Mutating a minibinder against an Asgard PCI domain-containing protein

The target is a PCI domain-containing protein from the Asgard group, possibly a single domain of it.

Target sequence: MQERLQSELYASIATLDQLKKMFDMGVVDIKSYQRESEALAREVKHNIDDLRRVGLDVLYFLESERLPERFGDALRLLNLQRHDARSRTDGMTLEEYYDYIGLAILDVATANASKGLMGLAELIVEVVKRLPDLKNVSYSDVIESVNRVSENGLIPGIRTLAGGVKVVELRPLELRRDQADVVNLAASKGHVSVEEVMMQFKWSEDHARQVLASLVDAGMAVADIRFSTGGRYYFPGLRARDQRDGSMGSAR

Starting binder sequence: MSPRVKFFVETAKRALENVDKDQLSKALKFMGKIAIMLWESATPEERKKIIDAEIALFKKKNK

Predicted starting complex, target first:
């Protein structure tokens, strides 16, 4: 009976998807997961064979019942999703491609856990360095992956600072108002002096230095303190490449 | 071991060392998606390493 066979296939796929979720939650140990996922995968394969014997298009059934949207993990495990891979994505589907780039984004974030912000251009360079097995990673591919990773809640994502400077927040930043004010002051040129902070916000030298020190402790600033200048604080995450093109591209 | 499985395992190790428990839940969910992708073409030995990495993340999340 076609209806019975379709129901059995649906149920086995749903069960496999739930098993994966339970394993991810820690409800099922590794030995049980391995044994039961293999058994369910065999059951799904038998149900597919049964449907094919009665002449049903299994891929059409999966799509018409929206199983990829509902049980995507199970269908990936079973290799039953429709391929939409392009040659430039090295045999991956587009979703897999951006997720794999997202693994590199996670690695950058974990390697820089004390750092709150990174310039978008710097992040792209760091991500591409981690992906030598991918031949054609573009800037827009990395940006798309950042947006997807951000939508998943893994990082806050792209933030535009004062002056239109784009950075990536690598972790939730709980900046005080005074810290945020200094970061915004530094946005246009990537650095600020103690004197500039004092004059802009009418702060004492002690307060300005305390705020700048806290930004150093948070990993957002680097101090270059010289006796005669009153100190200068650089914000490496704010040194955007587009600001440097004019100073580096003299042949333009 | 394929470069992608190696990278997955090494990223999991760095996450164990550097990511707060609150963020480990999100990292585990995300890396689970990638584990599924890698599983398809993985050897039995590679599959064991993928699962071991997921379990290590899971155990730290629940401590």
């Amino acid at each position: 009976m076609q209806e019975r066979l379709q129901s059995e296939l649906y149920a086995s796929i749903a069960t496999l998807d739930q098993l994966k979720k339970m394993f991810d939650m820690g409800v099922v140990d590794i030995k049980s997961y391995q044994r039961e996922s293999e058994a369910l995968a065999r059951e799904v394969k038998h149900n597919i064979d049964d449907l094919r014997r009665v002449g049903l298009d299994v891929l059409y059934f999966l799509e018409s019942e929206r199983l990829p949207e509902r049980f995507g993990d199970a269908l990936r495990l079973l290799n039953l999703q429709r391929h939409d891979a392009r040659s430039r994505t090295d045999g991956m589907t587009l979703e897999e491609y951006y997720d794999y780039i997202g693994l590199a984004i996670l690695d950058v974030a974990t390697a820089n856990a004390s750092k709150g912000l990174m310039g978008l251009a710097e992040l792209i360079v760091e991500v591409v360095k981690r992906l030598p097995d991918l031949k054609n990673v573009s800037y827009s591919d990395v940006i798309e992956s950042v947006n997807r990773v951000s939508e998943n809640g893994l990082i806050p994502g792209i933030r535009t600072l004062a002056g239109g400077v784009k950075v990536v927040e690598l972790r939730p930043l709980e900046l005080r108002r005074d810290q945020a004010d200094v970061v915004n002051l530094a946005a246009s040129k990537g650095h600020v002096s103690v004197e500039e902070v004092m004059m802009q916000f009418k702060w004492s030298e002690d307060h300005a230095r305390q705020v700048l020190a806290s930004l150093v402790d948070a990993g957002m600033a680097v101090a270059d303190i010289r006796f005669s200048t009153g100190g200068r604080y650089y914000f490496p995450g704010l040194r955007a490449r587009d600001q440097r093109d004019g100073s580096m591209g003299s042949a333009r | 071991m394929s470069p992608r499985v190696k990278f997955f395992v090494e990223t999991a190790k760095r996450a164990l060392e550097n990511v707060d428990k609150d963020q480990l839940s999100k990292a585990l969910k995300f890396m689970g998606k990638i584990a599924i992708m890698l599983w398809e073409s993985a050897t039995p030995e590679e599959r064991k390493k993928i699962i071991d990495a997921e379990i290590a993340l899971f155990k730290k999340k629940n401590k």

All structures and binding outcomes here are computed predictions, not measurements.

The first candidate is K33L/M37Y/F58N. Binder K33 starts in a salt bridge with target D99, M37 lies against target M92, E96 and Y100, and F58, in helix 3, has no lasting contact. The mutations render the binder far less sticky in the prediction, so the starting design remains the parent sequence. The binder shifts: Y37 hydrogen-bonds to target D99, L33 only grazes it, and I34 leaves target L103. The lost charge pair and the bulkier ring may both contribute.

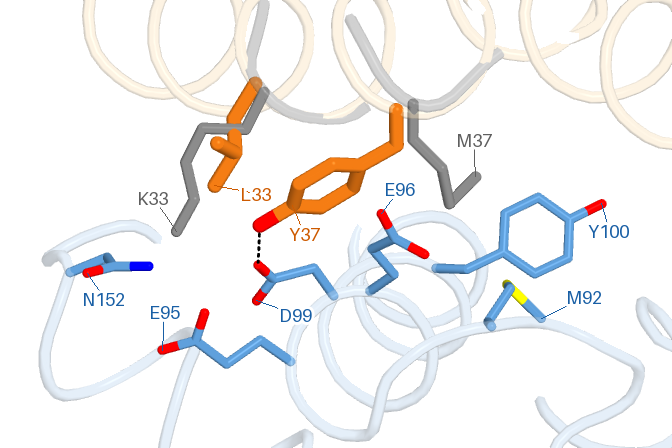
M37Y and K33L near target M92, E96, D99 and Y100, with old side chains gray, new ones orange and target residues blue. These views use one predicted model apiece and draw its polar contacts as dashes; the discussion ignores those that don't recur across predictions.

Consider R4K/F30H/I36V. Binder R4 rests on target M92 and Y100 and pairs with D133, F30 covers target D99, G102, V149 and L154, and I36 has no steady partner. Predicted affinity is greatly lowered, and the parent sequence stays. No reliable bound structure emerges. Histidine may be too polar for the partly greasy surface under binder F30, but its effect cannot be separated from the others.

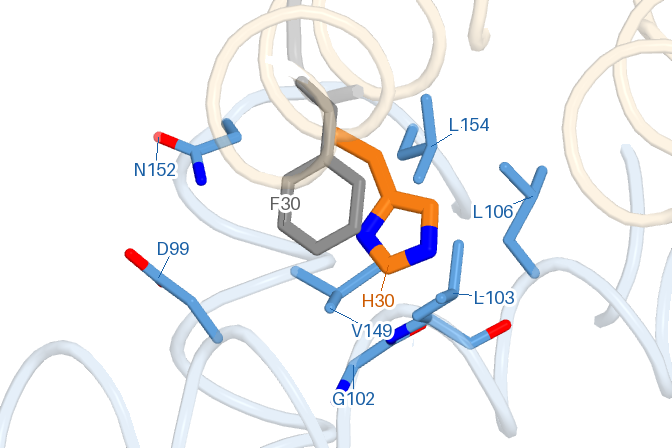
F30H, overlaid on the parent pose, near target D99, G102, V149 and L154.

R14Y replaces a helix 1 arginine that lies against target D107 and forms a salt bridge with it. The effect on predicted binding is strongly negative, and the mutation is dropped. The binder can no longer be placed with confidence. Since this is the only change, position 14 matters, probably because a rigid, neutral ring cannot replace a long cationic side chain beside an aspartate.

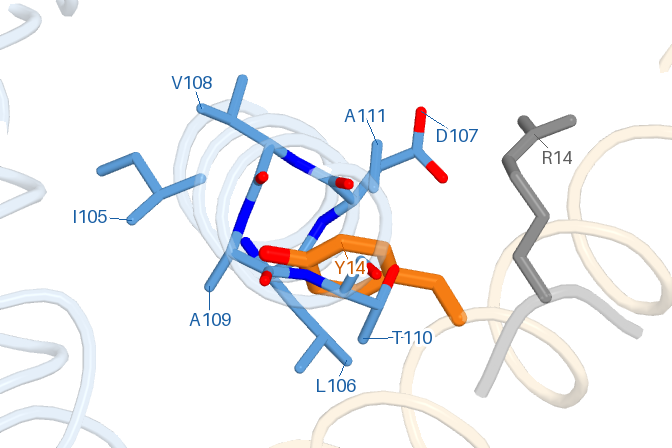
R14Y, overlaid on the parent pose, near target D107, T110 and A111.

E40K reverses the charge of a helix 2 residue that has no persistent target contact. It makes the modelled binder stickier and enters the parent sequence. Binder K40 now forms a salt bridge with target E96. The likely gain is that an acid near an acidic stretch of the target gives way to a complementary charge.

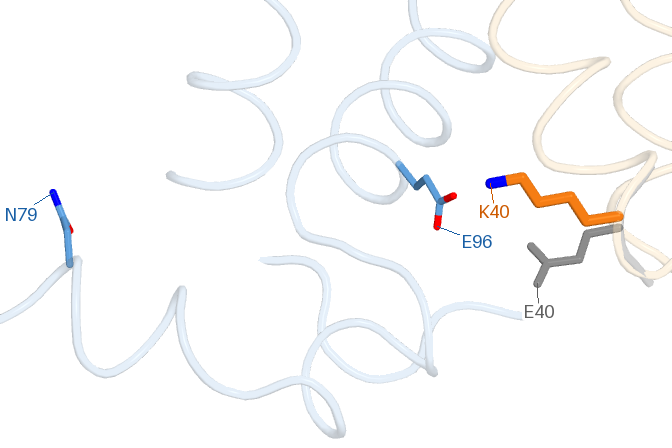
E40K with target N79 and E96.

Next is F7L/Q23L/K61A. Binder F7 sits among target Y100, L103, A104, D107 and R130, Q23 hydrogen-bonds to the backbone of target L154, and K61, in helix 3, makes no steady contact. Predicted affinity is raised, and all three mutations join E40K in the parent sequence. L7 keeps the ring's partners, L23 settles against target L154, and A61 stays out of contact. Binder T11 gains a hydrogen bond to target D107, and R14 reaches target A111 while nearing the like-charged R130. Binder N18 and F30 lose target T110 and V149, respectively. The leucine pairing and a resettled helix 1 are plausible causes, though no mutation is tested alone.

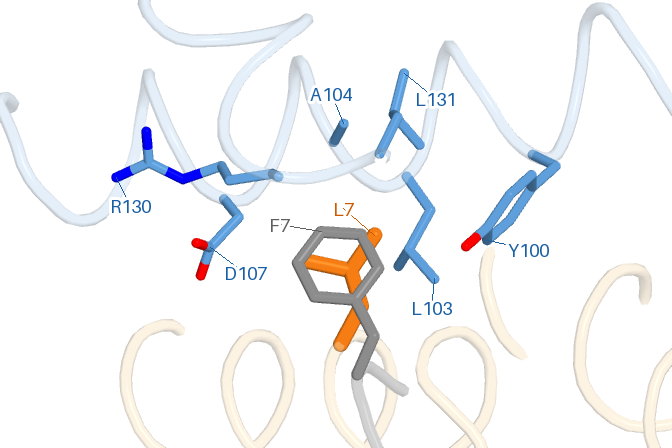
F7L among target Y100, L103, A104, D107 and R130.

F8L/R14A/M37E alters binder F8, which touches target L103, R14, which meets target D107 and A111, and M37, which lies on target M92, E96 and Y100. The computed effect on binding is strongly negative, and the candidate is set aside. The binder moves, none of the new residues holds a contact, and R4 loses its bridge to target D133. Removing a cation and adding an acid probably both suit this acidic face poorly.

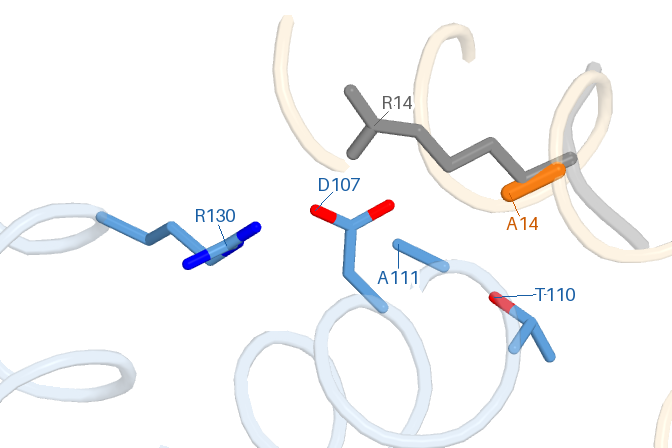
R14A with target D107, T110, A111 and R130.

In T11R/M37L/K40N, the binder's old threonine touches target L103 and L106 and hydrogen-bonds to D107, its methionine covers target M92, E96 and Y100, and its lysine pairs with target E96. The binder is predicted to be much less sticky, so the parent sequence stands. There is no dependable pose to inspect. Arginine may be too large for position 11, and asparagine cannot supply the charge that appeared to help at 40.

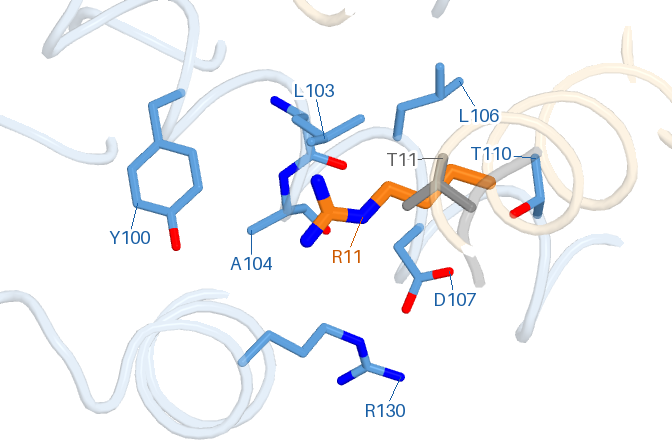
T11R, superposed on the parent pose, near target L103, L106 and D107.

Take F8I/L23K/F30L. Binder F8 contacts target L103, L23 contacts target L154, and F30 spans target D99, G102 and L154. Expected affinity falls far below that of the parent sequence, which is kept. The bound arrangement is uncertain. Shrinking two aromatic side chains and replacing a leucine with a charged residue plausibly takes away too much nonpolar surface.

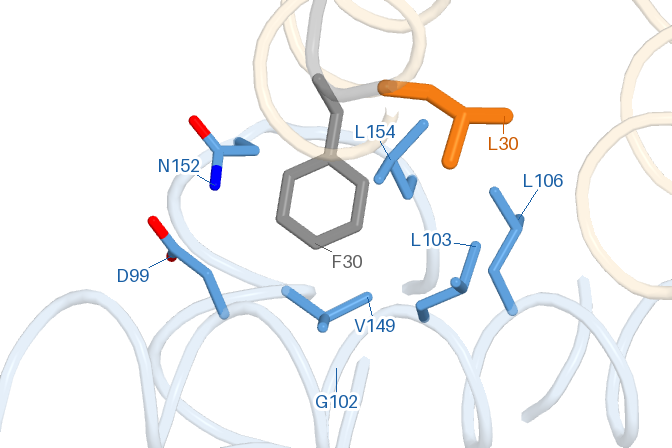
F30L, superposed on the parent pose, near target D99, G102 and L154.

L7F/T11V/A27V restores the binder's original ring at 7, where leucine touches target Y100, L103, A104, D107 and R130. It also replaces binder T11, hydrogen-bonded to target D107, and A27, which skims target L106 and L154. The effect on predicted binding is roughly neutral, and the parent sequence is unchanged. F7 and V11 keep the same neighbours, minus the hydrogen bond, and V27 meets target L106. Binder N18 and F30 regain target T110 and V149, while R14 loses packing but keeps its salt bridge. Gains and losses may cancel, and valine's fit suggests that size matters more than the hydroxyl at 11.

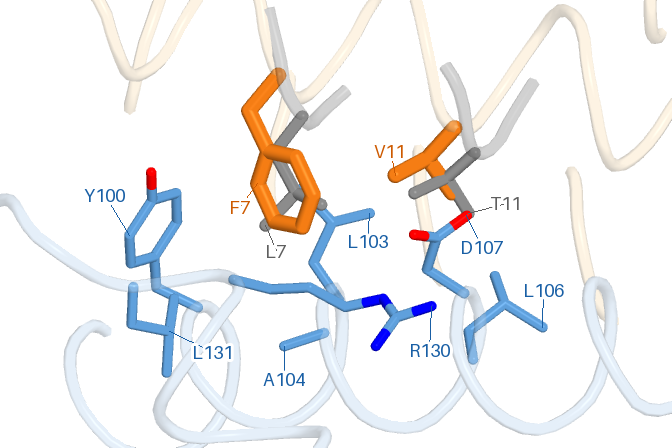
L7F and T11V with target Y100, L103, L106, D107 and R130.

P3I/E10Q/T11K falls entirely in helix 1. Binder P3 leans on target D133, E10 brushes target D107, and T11 nestles among target L103, L106 and D107. These mutations leave the modelled binder far less sticky and are not kept. No trustworthy placement is found. Lysine, like arginine earlier, may crowd position 11, although both come with other changes.

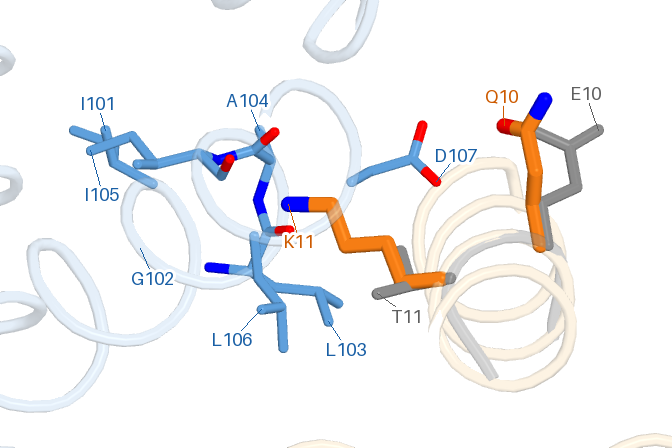
T11K and E10Q, laid over the parent pose, near target L103, L106 and D107.

Consider I34V, which trims a methyl group from a helix 2 residue touching target D99 and L103. Predicted affinity is neither clearly raised nor lowered, so the parent sequence retains isoleucine. Binder V34 keeps target D99 but loses L103, which binder F30 now touches. The neighbouring ring may compensate for the shorter side chain.

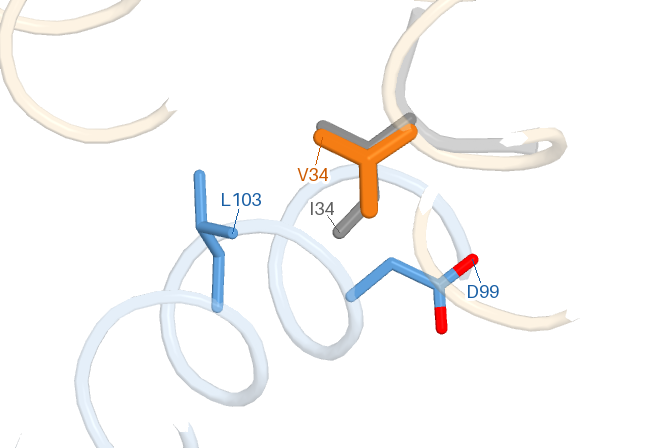
I34V with target D99 and L103.

E10P/R14K/M37Q changes binder E10, in slight contact with target D107, R14, bridged to that same aspartate, and M37, on target M92, E96 and Y100. The predicted effect on binding is negative, and the parent sequence stays. Neither P10 nor K14 holds a contact, while Q37 hydrogen-bonds to target D99 and gives up M92 and Y100. Binder K33 gains a bridge to target E95, but R4 and K40 lose theirs. Charge alone may be insufficient at 14, though proline could also distort the helix that presents it.

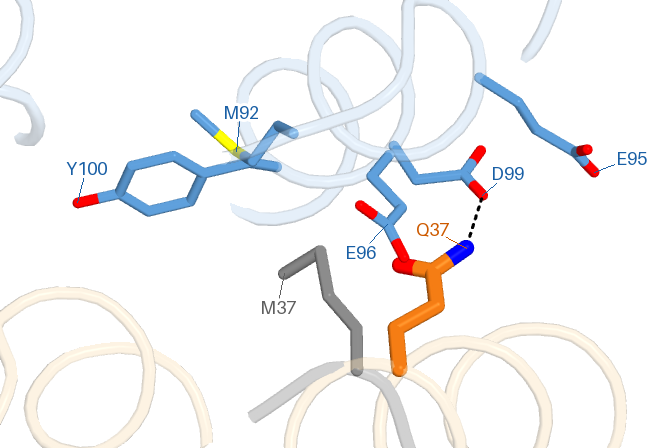
M37Q with target M92, E95, E96, D99 and Y100.

Next comes R4M/A15P/M37Q. Binder R4 engages target M92, Y100 and D133, A15 just reaches target T110, and M37 lies against target M92, E96 and Y100. The mutations render the binder much less sticky in the calculation and are discarded. The binder changes position, with no stable contact from any new residue, and M31 and K40 lose target L106 and E96. A missing charge at 4, a proline within helix 1 and a more polar residue at 37 could each contribute.

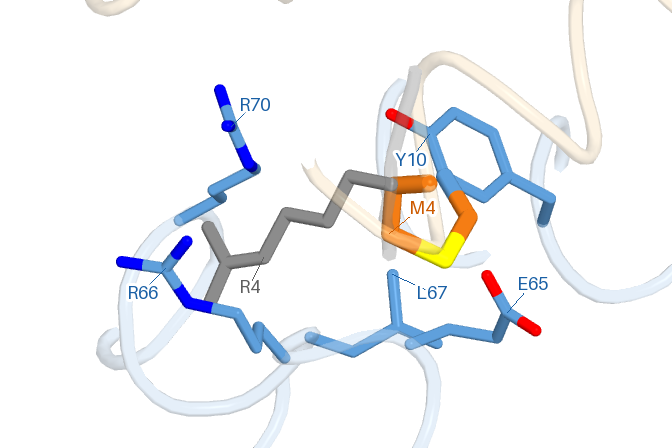
R4M, with the parent binder laid onto the candidate's pose, near target Y10, E65, R66, L67 and R70.

Take R4P/V19A/W39K. Binder R4 pairs with target D133 and rests on M92 and Y100, whereas V19, in a loop, and W39, in helix 2, have no regular target partner in the parent sequence. Computed affinity is sharply lowered, and nothing carries forward. The complex has no well-defined pose. Losing the arginine is a likely cause, but the other mutations might unsettle the binder's own fold.

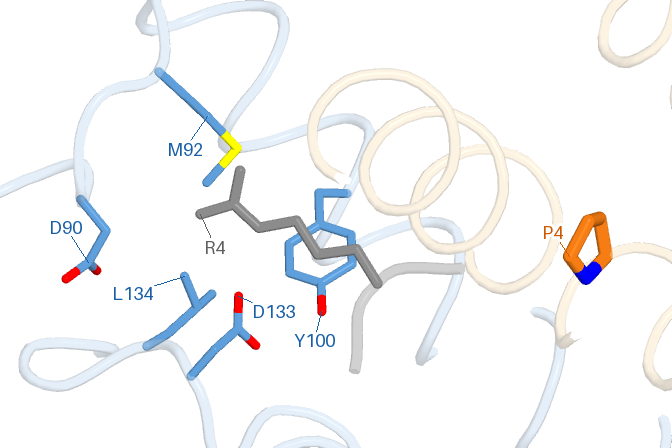
R4P, overlaid on the parent pose, near target M92, Y100 and D133.

R14I/F30M/I34R replaces binder R14, at target D107 and A111, F30, at target D99, G102 and L154, and I34, at target D99 and L103. The expected effect on binding is strongly negative, and the parent sequence is retained. The new contacts cannot be assigned reliably. Isoleucine cannot form the salt bridge at 14, and arginine at 34 may force a charge against the nonpolar target L103.

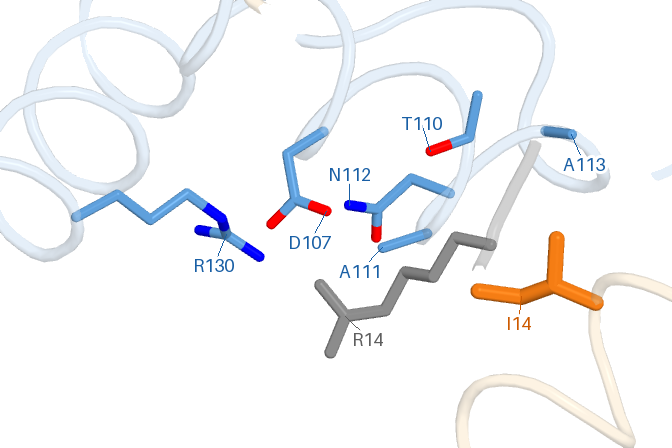
R14I, overlaid on the parent pose, near target D107, A111 and R130.

P3A/R14Y/I34Y changes the binder's proline beside target D133, its arginine paired with target D107, and its isoleucine on target D99 and L103. The result is predicted to be far less sticky and is not adopted. The pose moves, none of the new residues stays in contact, and binder K40 parts from target E96. R14Y was very damaging alone in the starting design, so it may be explanation enough here.

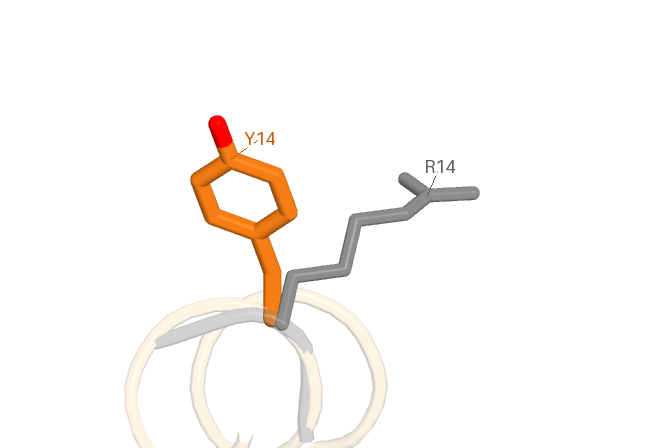
R14Y, with the parent binder laid onto the candidate's pose and no target residue near enough to draw.

Consider A15V, which enlarges a helix 1 residue that only grazes target T110. Predicted affinity is about level with the parent sequence, so alanine stays. Binder V15 reaches target L106, while T11 loses its hydrogen bond to target D107. The added nonpolar contact may simply offset the lost polar one.

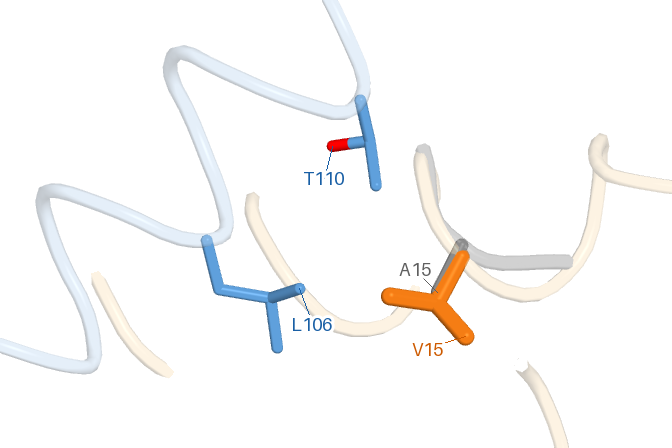
A15V with target L106 and T110.

The best design overall is F7L/Q23L/E40K/K61A. It is predicted to bind far better than the starting design, and its interface is modelled with confidence.

Final binder sequence: MSPRVKLFVETAKRALENVDKDLLSKALKFMGKIAIMLWKSATPEERKKIIDAEIALFKKANK

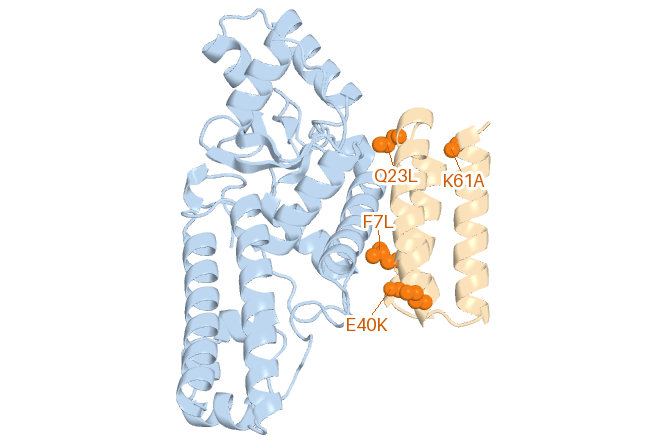
The whole final complex, with the target pale blue, the binder pale orange and the side chains that differ from the start as orange spheres.

The predictions favor a binder that lays two helices over the target's nonpolar Y100, L103 and L106 and meets the surrounding acids with positive charges. Binder R4 pairs with target D133, R14 with target D107, K33 with target D99, and K40 with target E96. Single mutations support arginine at 14 and lysine at 40, while the case for 4 and 33 rests on combined changes.

Between these charges, the favored binder has nonpolar side chains: leucine or phenylalanine at 7, phenylalanine at 8 and 30, methionine at 31 and 37, isoleucine or valine at 34, and leucine at 23 against target L154. Position 11 appears to want a small branched residue, threonine or valine. Valine at 15 or 27 seems tolerated without clear benefit.

The predictions argue against replacing either R4 or R14, or returning to an acid at 40. With less certainty, because the mutations come in groups, they also disfavor long charged residues at 11, bulky ones at 34, polar ones at 37, loss of the phenylalanine at 30, and new prolines in helix 1.